Researcher: The surface this nanobody covers is an exposed strand edge and the neighbouring helices of a PqqD family peptide modification chaperone from Nocardioides.

The target sequence is MTRPSRVARSAWTDWYVDGDDSAVFVDDQVLVLSPLATRLLHHVDGEVTVASLADALVREFGAPAGGDATAATEAVVGELTASGVLVEVAG

The starting nanobody is EVQLVESGGGLVQAGGSLRLSCAASGSIFSTSSVGWYRQAPGKQRVVVASILIPIGILYSNSVKGRFTISRDNAKNTVYLQMNSLKPEDTAVYYCWLRDPGGNDYWGQGTQVTVSS

Co-folded model of the target and the binder:
């Protein structure tokens, strides 16, 4: 899976937020999330599209100068999916 | 091509500390995810700690609070500071790097032995 179009939080994810930082508990691991990944995860309520996440992050942080907000969001989503924080939703 | 060379392993008493280093060759270090895995005798290689670009830092629950991963991009080096060592931490520790293209690279491993 290289470009999921819809994602949701993993069913076994536990998540604690402290200011700009957060920690996610998945299986026998703890991920200490960056502020960017923390804000993205706040926007994952149920099943969401990568496009809607990109839109939300642009509203919060502004569009990246000279960059592609969708591509940047896809990279964060891809790594969160690979580490088990998010799951791809069919469809 | 990336080569990874670990150092800093050895024998230490329980409660002691060690610092592992891993020097990476090549120019892709600063944009790569890096980390440490370990393999105890008769067990599978498992993650200990990793820096996952761009999402953050992962720790196994068994080492959280005792081990700290860090990196120095100027030196192409990733470190693992291991405090409050326990006999259960005895293993071969491997340096791991995943480049932006998704290719994995592994070091040769360094033995850490924690005596009770």
């Amino acid at each position: 899976m290289t470009r999921p179009s819809r994602v949701a939080r993993s069913a076994w994810t536990d998540w604690y937020v402290d200011g700009d930082d957060s920690a996610v508990f998945v299986d026998d691991q703890v991920l200490v999330l960056s502020p960017l990944a923390t804000r993205l995860l706040h926007h994952v309520d149920g099943e969401v599209t990568v496009a809607s996440l990109a839109d939300a992050l642009v509203r919060e942080f502004g569009a990246p100068a000279g960059g592609d907000a969708t591509a940047a969001t896809e990279a964060v989503v891809g790594e969160l999916t690979a580490s088990g924080v998010l799951v791809e939703v069919a469809g | 091509e990336v080569q990874l060379v670990e150092s800093g392993g050895g024998l230490v008493q329980a409660g002691g500390s060690l610092r592992l280093s891993c020097a990476a060759s090549g120019s892709i270090f600063s944009t790569s995810s890096v980390g440490w895995y370990r393999q105890a005798p008769g067990k599978q290689r498992v993650v200990v700690a990793s820096i996952l670009i761009p999402i953050g830092i992962l720790y196994s629950n068994s080492v959280k609070g005792r081990f700290t991963i860090s990196r120095d991009n100027a030196k192409n080096t990733v470190y693992l500071q291991m405090n409050s060592l326990k006999p259960e931490d005895t293993a071969v520790y491997y340096c791991w790097l995943r480049d932006p293209g998704g290719n994995d690279y592994w070091g040769q491993g360094t033995q850490v032995t924690v005596s009770s």

How do they meet?

Modeller: The binder's CDR2 runs along that strand, pairing backbone to backbone with the target's Val30, Val32 and Ser34, while framework residues reach the target's Asp28 and Val30. Numbering is sequential along each chain, not an antibody scheme. All the structures and binding outcomes here come from computation, and none is measured. Each variant is compared with the incumbent, the best design so far.

Researcher: What comes of serine in place of Ile53, a CDR2 residue that only grazes the target's Glu79?

Modeller: Predicted binding is about the same, so the starting design stays. Ser53 makes no lasting contact, which suggests the isoleucine contributes little.

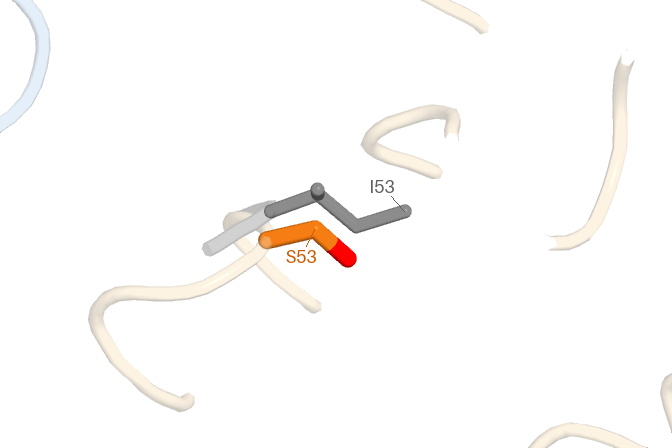
Serine in place of Ile53, with the old side chain gray and the new one orange; target residues, blue in close-ups, are too distant to appear. Throughout, dashed lines are the polar contacts of just the one model drawn; the discussion ignores those that don't recur across predictions.

Researcher: What about arginine in place of Pro54 with methionine in place of Ile57? The proline rests on the target's Val76 and hydrogen-bonds through its backbone to Ser34, while the isoleucine pairs with the backbone of the target's Val32.

Modeller: This variant is expected to be a weaker binder. Both new residues keep those contacts, but the binder's Ile55 loses touch with the target's Ala37. The loop may sit less snugly, though neither mutation can be singled out.

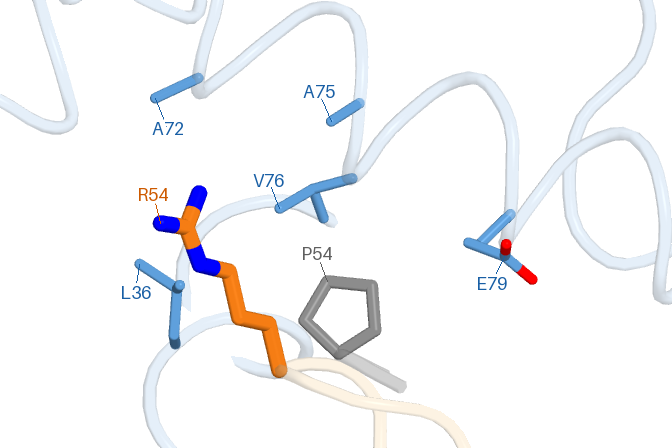
Arginine in place of Pro54, near the target's Leu36, Ala75, Val76 and Glu79.

Researcher: And serine in place of Leu52 with arginine in place of Leu58? The former leucine lies against the target's Glu79, the latter against its Gln29 and Leu31.

Modeller: Together they are predicted to diminish binding greatly. No reliable bound arrangement emerges, so new contacts are unknown. Losing nonpolar packing at either position could be responsible.

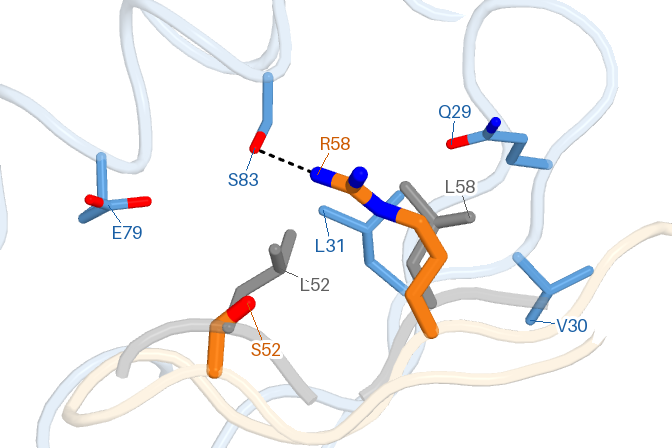
Serine in place of Leu52 and arginine in place of Leu58, with the target's Gln29, Leu31, Glu79 and Ser83.

Researcher: Take phenylalanine in place of Ile55 with arginine in place of Tyr59. The isoleucine nestles among the target's Ala37, Val76, Glu79 and Leu80, its backbone bonded to Ser34. The tyrosine pairs with the backbone of the target's Val30.

Modeller: The result is expected to be a far weaker binder, with no dependable placement on the target. A rigid ring may not fit between the helices, but the arginine could also contribute.

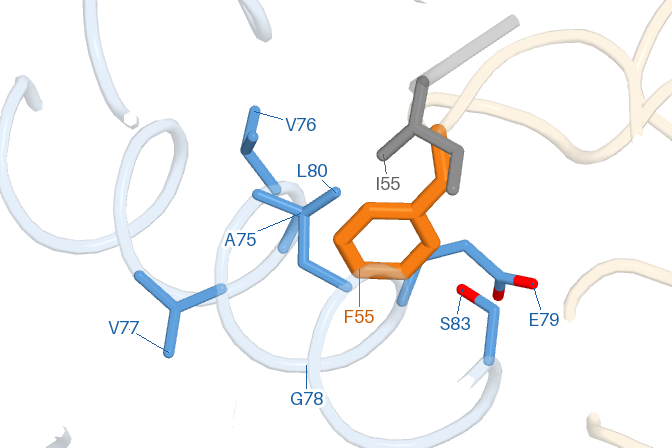
Phenylalanine in place of Ile55, laid onto the earlier design's pose beside the target's Val76, Glu79, Leu80 and Ser83.

Researcher: What does methionine in place of Tyr59 do alone, at that backbone link to the target's Val30?

Modeller: It leaves predicted binding essentially unchanged, and the incumbent stands. The link persists, and the binder's Ile55 adds contact with the target's Leu31. A main-chain bond here apparently needs no aromatic ring.

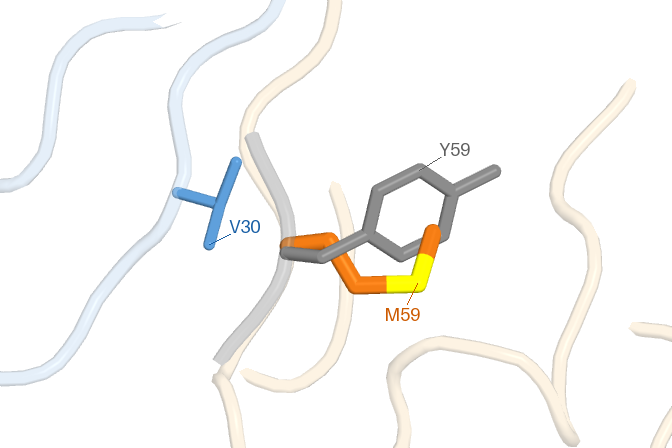
Methionine in place of Tyr59, beside the target's Val30.

Researcher: How about aspartate in place of Pro54, which touches the target's Val76 and bonds to its Ser34?

Modeller: That mutation is predicted to diminish binding. The hydrogen bond survives, but the Val76 contact goes, as does the one between the binder's Ile55 and the target's Ala37. A carboxylate probably suits neither this nonpolar patch nor the target's nearby Glu79.

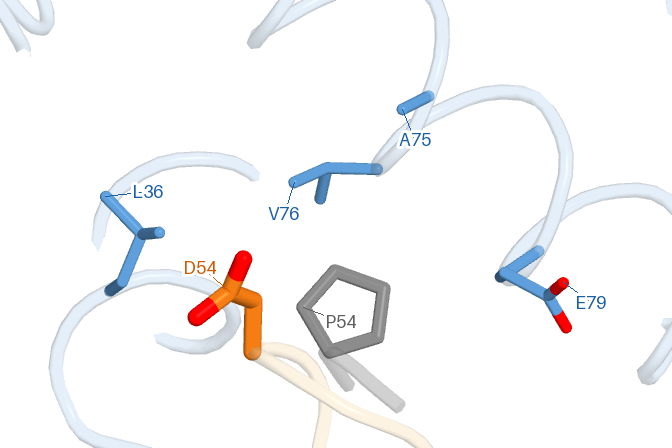
Aspartate in place of Pro54, with the target's Leu36, Ala75, Val76 and Glu79.

Researcher: Consider leucine in place of Pro54 with leucine in place of Ile57. On the target, the proline meets Val76 and Ser34, and the isoleucine Val32.

Modeller: This one is expected to be a stronger binder, and both mutations carry forward in a new incumbent. Leu54 gives up the Ser34 bond but spreads over the target's Ala75, Val76 and Glu79, with a backbone hydrogen bond to Glu79. Leu57 keeps the strand pairing. The binder's Ser33, in CDR1, and its Ile55 backbone also bond to Glu79, and Ile55 trades the target's Val76 for Leu33. Fuller coverage of the helix is a plausible reason, although this variant cannot separate the two mutations.

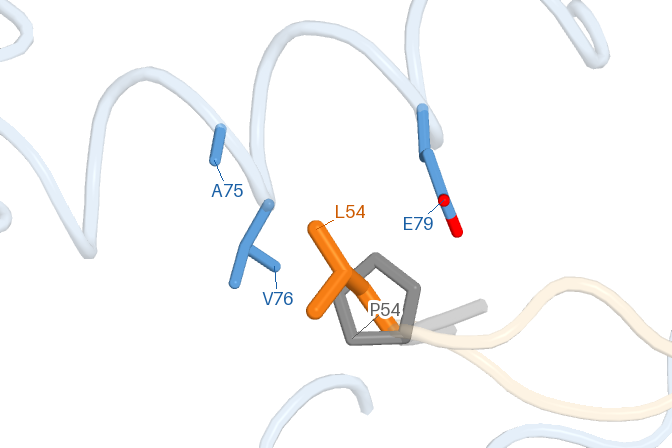
Leucine in place of Pro54, against the target's Ala75, Val76 and Glu79.

Researcher: On that incumbent, what follows from lysine in place of Ile55? The isoleucine now sits among the target's Leu33, Ala37, Glu79 and Leu80, with backbone bonds to Ser34 and Glu79.

Modeller: It is predicted to diminish binding sharply, and the complex becomes too uncertain to read. The likely cost is burying a charge in a mostly hydrophobic pocket that fits isoleucine's shape.

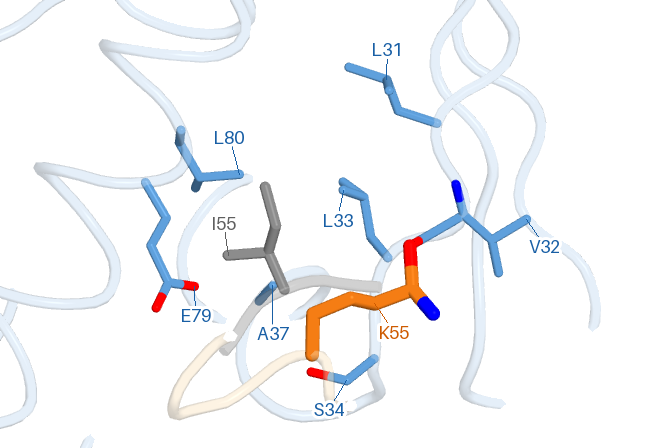
Lysine in place of Ile55, among the target's Leu33, Ser34, Ala37, Glu79 and Leu80.

Researcher: And isoleucine in place of Leu58, which leans on the target's Gln29 and Leu31?

Modeller: The variant is expected to be a weaker binder. Ile58 touches the same residues. Elsewhere, the binder's Leu54 gains a backbone bond to the target's Ser34, while Ile55 loses the target's Leu33. Branching closer to the backbone may nudge the loop out of position.

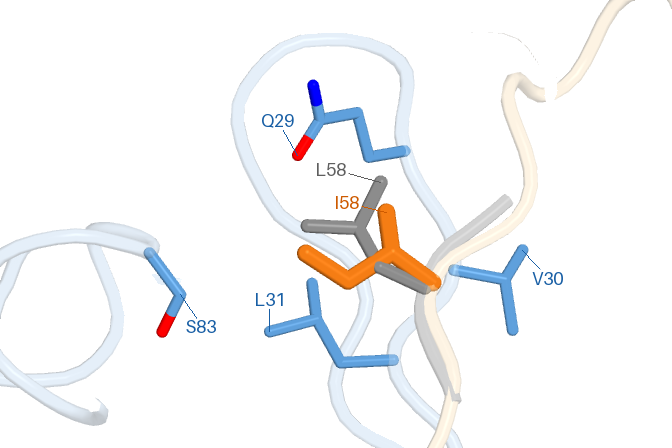
Isoleucine in place of Leu58, by the target's Gln29, Val30, Leu31 and Ser83.

Researcher: What about methionine in place of Leu57, whose backbone pairs with the target's Val32?

Modeller: Binding is expected to stay level, so leucine remains. The pairing holds, probably because it depends little on the side chain. The bond from the binder's Ser33 to the target's Glu79 disappears at no evident cost.

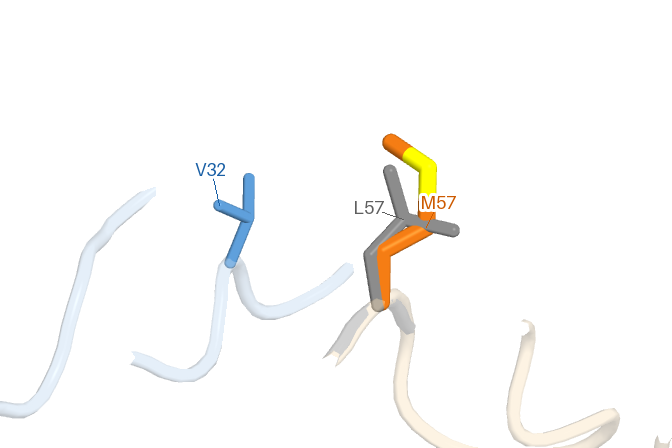
Methionine in place of Leu57, next to the target's Val32.

Researcher: Suppose there is tyrosine in place of Leu58, over the target's Gln29 and Leu31.

Modeller: That is predicted to diminish binding severely, leaving no trustworthy docked structure. Given the isoleucine result, I infer that this spot is selective for leucine's shape and accommodates a long ring poorly.

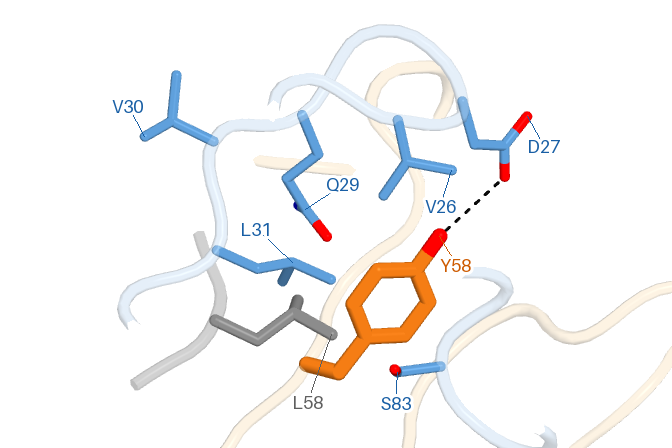
Tyrosine in place of Leu58, with the target's Val26, Asp27, Gln29 and Leu31.

Researcher: How does valine in place of Leu54 fare with isoleucine in place of Leu57? The former leucine covers the target's Ala75, Val76 and Glu79, and the latter pairs with its Val32.

Modeller: The design is expected to be a much weaker binder. Yet both positions keep their contacts, the binder's Ile55 regains the target's Val76, and only the seemingly dispensable bond from the binder's Ser33 is lost. The contacts don't explain so large a drop. Valine's shorter reach is one possibility.

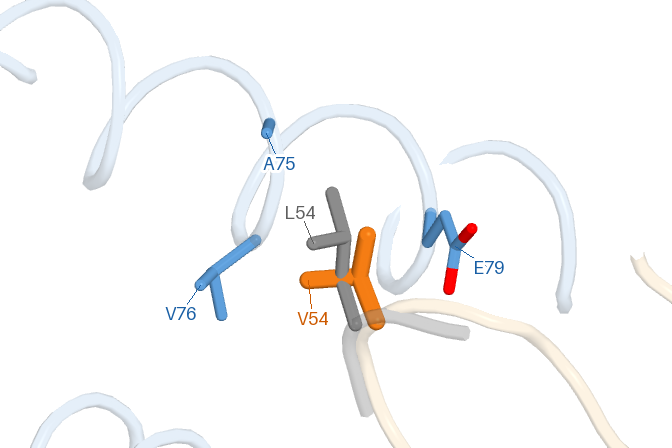
Valine in place of Leu54, facing the target's Ala75, Val76 and Glu79.

Researcher: And lysine in place of Leu54 alone, on that same Ala75, Val76 and Glu79 patch of the target?

Modeller: Lysine is predicted to diminish binding greatly. It keeps none of those contacts, forming only a backbone bond to the target's Ser34 and no salt bridge to Glu79. The binder's Ile55 picks up the target's Val76 but loses Leu33 and Ala37, and the binder's Ser33 bond goes too. Leucine's packing may help seat its neighbour in the pocket.

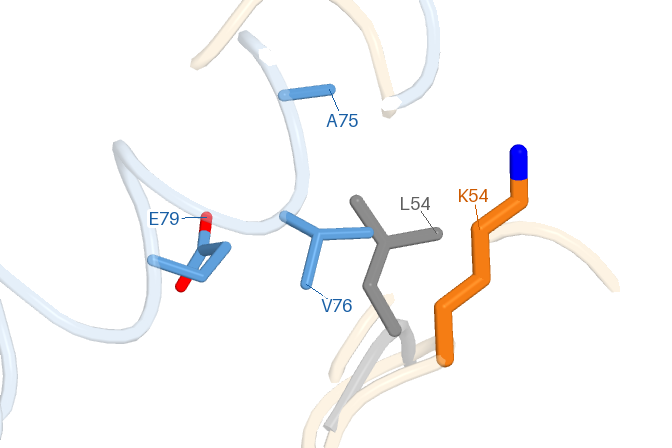
Lysine in place of Leu54, near the target's Ala75, Val76 and Glu79.

Researcher: What of tryptophan in place of Ile55 with isoleucine in place of Leu58? The old residues occupy, respectively, the target's pocket around Leu33 and Leu80 and its surface at Gln29 and Leu31.

Modeller: This is expected to be a far weaker binder, and its position on the target is unresolved. Tryptophan is probably too bulky for the pocket, but the mutation at 58 is unfavorable by itself, so the loss may be shared.

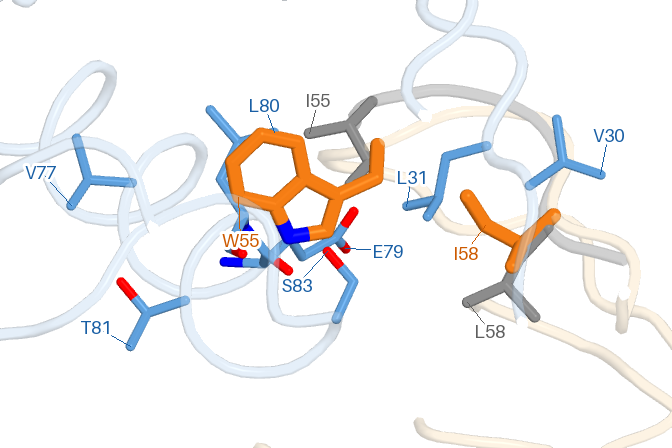
Tryptophan in place of Ile55 and isoleucine in place of Leu58, laid onto the earlier design's pose with the target's Leu31, Glu79, Leu80 and Ser83.

Researcher: What happens with glycine in place of Tyr59, the backbone partner of the target's Val30?

Modeller: It is predicted to diminish binding steeply, and no credible complex results. Glycine has the atoms for the same hydrogen bond, so I suspect its flexibility, or the missing side chain, destabilizes the binder's own strand.

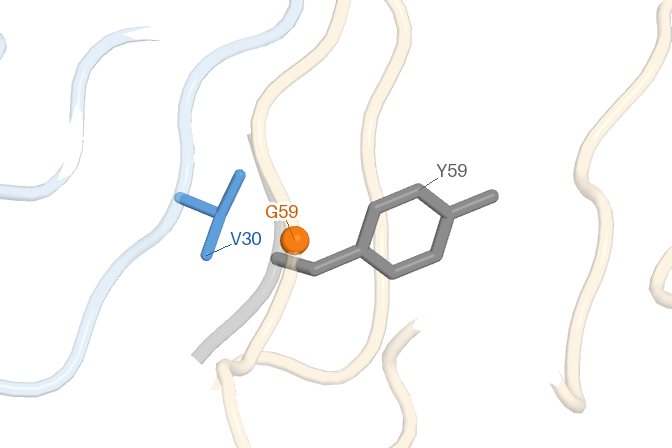
Glycine in place of Tyr59, opposite the target's Val30.

Researcher: Then take isoleucine in place of Leu57 with leucine in place of Tyr59, where the backbone pairs with the target's Val32 and Val30.

Modeller: Predicted binding holds roughly steady, and the incumbent is kept. Both backbone bonds remain, consistent with these positions accepting various sizeable nonpolar side chains. Tolerance of Ile57 here also points to Val54 as the likelier cause of the earlier drop.

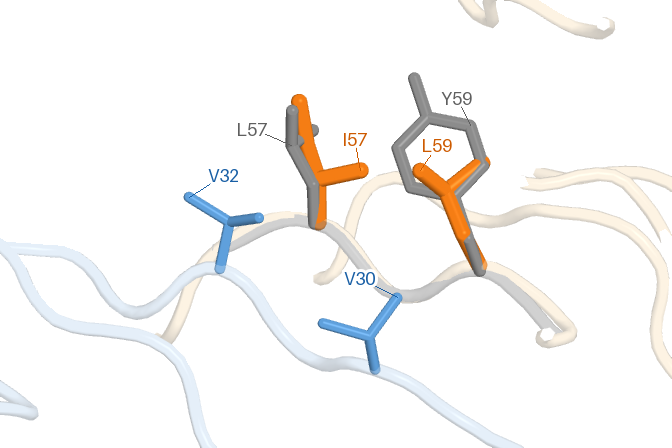
Isoleucine in place of Leu57 and leucine in place of Tyr59, along the target's Val30 and Val32.

Researcher: How about methionine in place of Ile55, amid the target's Leu33, Ala37, Glu79 and Leu80?

Modeller: That variant is expected to be a much weaker binder, with no well-defined contacts to inspect. Hydrophobicity alone seems insufficient, and the pocket probably favors isoleucine's compact branching over a longer, flexible chain.

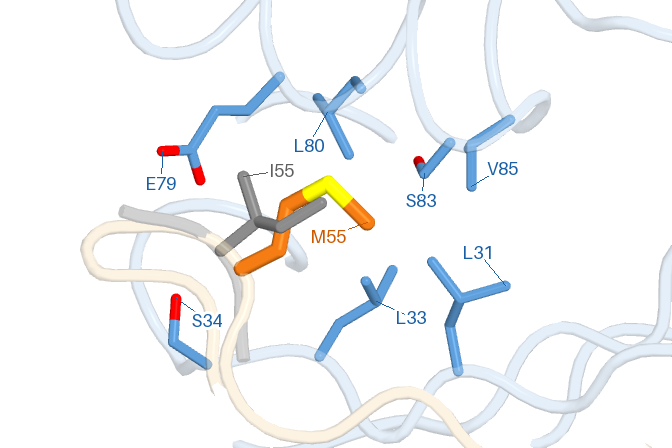
Methionine in place of Ile55, laid onto the earlier design's pose among the target's Leu31, Leu33, Glu79 and Leu80.

Researcher: And phenylalanine in place of Leu52, which in the incumbent merely brushes the target's Leu31, Glu79 and Ser83?

Modeller: It is predicted to boost binding, and this variant becomes the incumbent. Phe52 settles against the target's Glu79 and Ser83. The binder's Leu54 gains a backbone bond to the target's Ser34, while Ile55 loses a bond there but keeps its backbone pairing. The broad ring probably fills space that leucine leaves open.

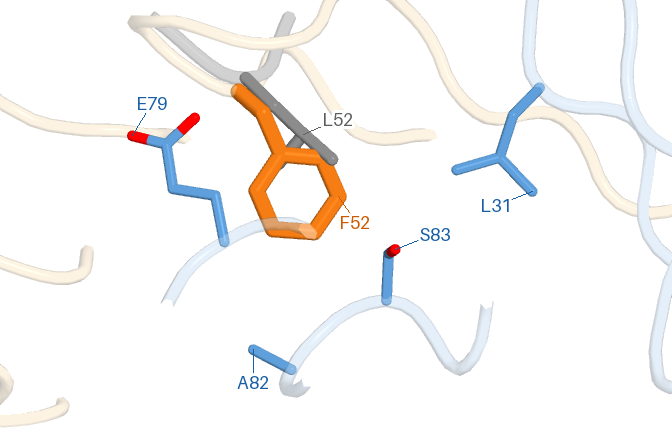
Phenylalanine in place of Leu52, with the target's Leu31, Glu79, Ala82 and Ser83.

Researcher: What about isoleucine in place of Gly102, a CDR3 residue with no persistent target contact?

Modeller: No appreciable change in binding is predicted, so glycine stays. Ile102 also finds no stable partner, presumably because it lies outside the interface.

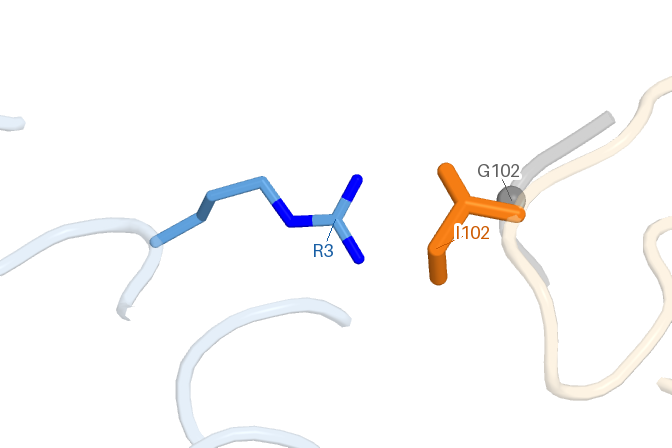
Isoleucine in place of Gly102, with the target's Arg3.

Researcher: Which design is best overall?

Modeller: The one with phenylalanine in place of Leu52, leucine in place of Pro54 and leucine in place of Ile57. It is expected to be a far stronger binder than the starting nanobody, though confidence in its modelled interface is moderate.

Its sequence is EVQLVESGGGLVQAGGSLRLSCAASGSIFSTSSVGWYRQAPGKQRVVVASIFILIGLLYSNSVKGRFTISRDNAKNTVYLQMNSLKPEDTAVYYCWLRDPGGNDYWGQGTQVTVSS

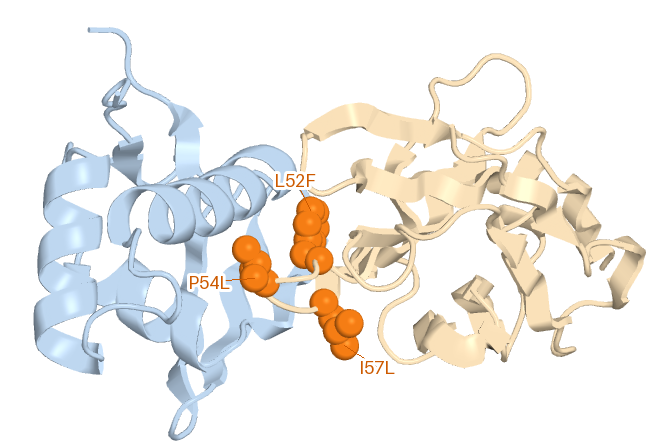
The whole final complex, with the target pale blue, the binder pale orange and the side chains that differ from the start as orange spheres.

Researcher: So what does this target want from a binder?

Modeller: The predictions favor a strand paired along the target's edge, with binder positions 55, 57, 59 and 61 bonding to the backbone of the target's Ser34, Val32, Val30 and Asp28. Position 57 accepts leucine, isoleucine or methionine, and 59 accepts tyrosine, methionine or leucine.

Beside that strand, they favor closely fitted nonpolar side chains: isoleucine at 55 in the pocket by the target's Leu33, Ala37 and Leu80, leucine at 54 on its Ala75, Val76 and Glu79, leucine at 58 over its Gln29 and Leu31, and phenylalanine at 52 against its Glu79 and Ser83.

They disfavor charge at 54 or 55, glycine at 59, tyrosine at 58, and probably valine at 54 and aromatic rings at 55. Even methionine at 55 or isoleucine at 58 is predicted to diminish binding, so a hydrophobic side chain there also needs a matching shape.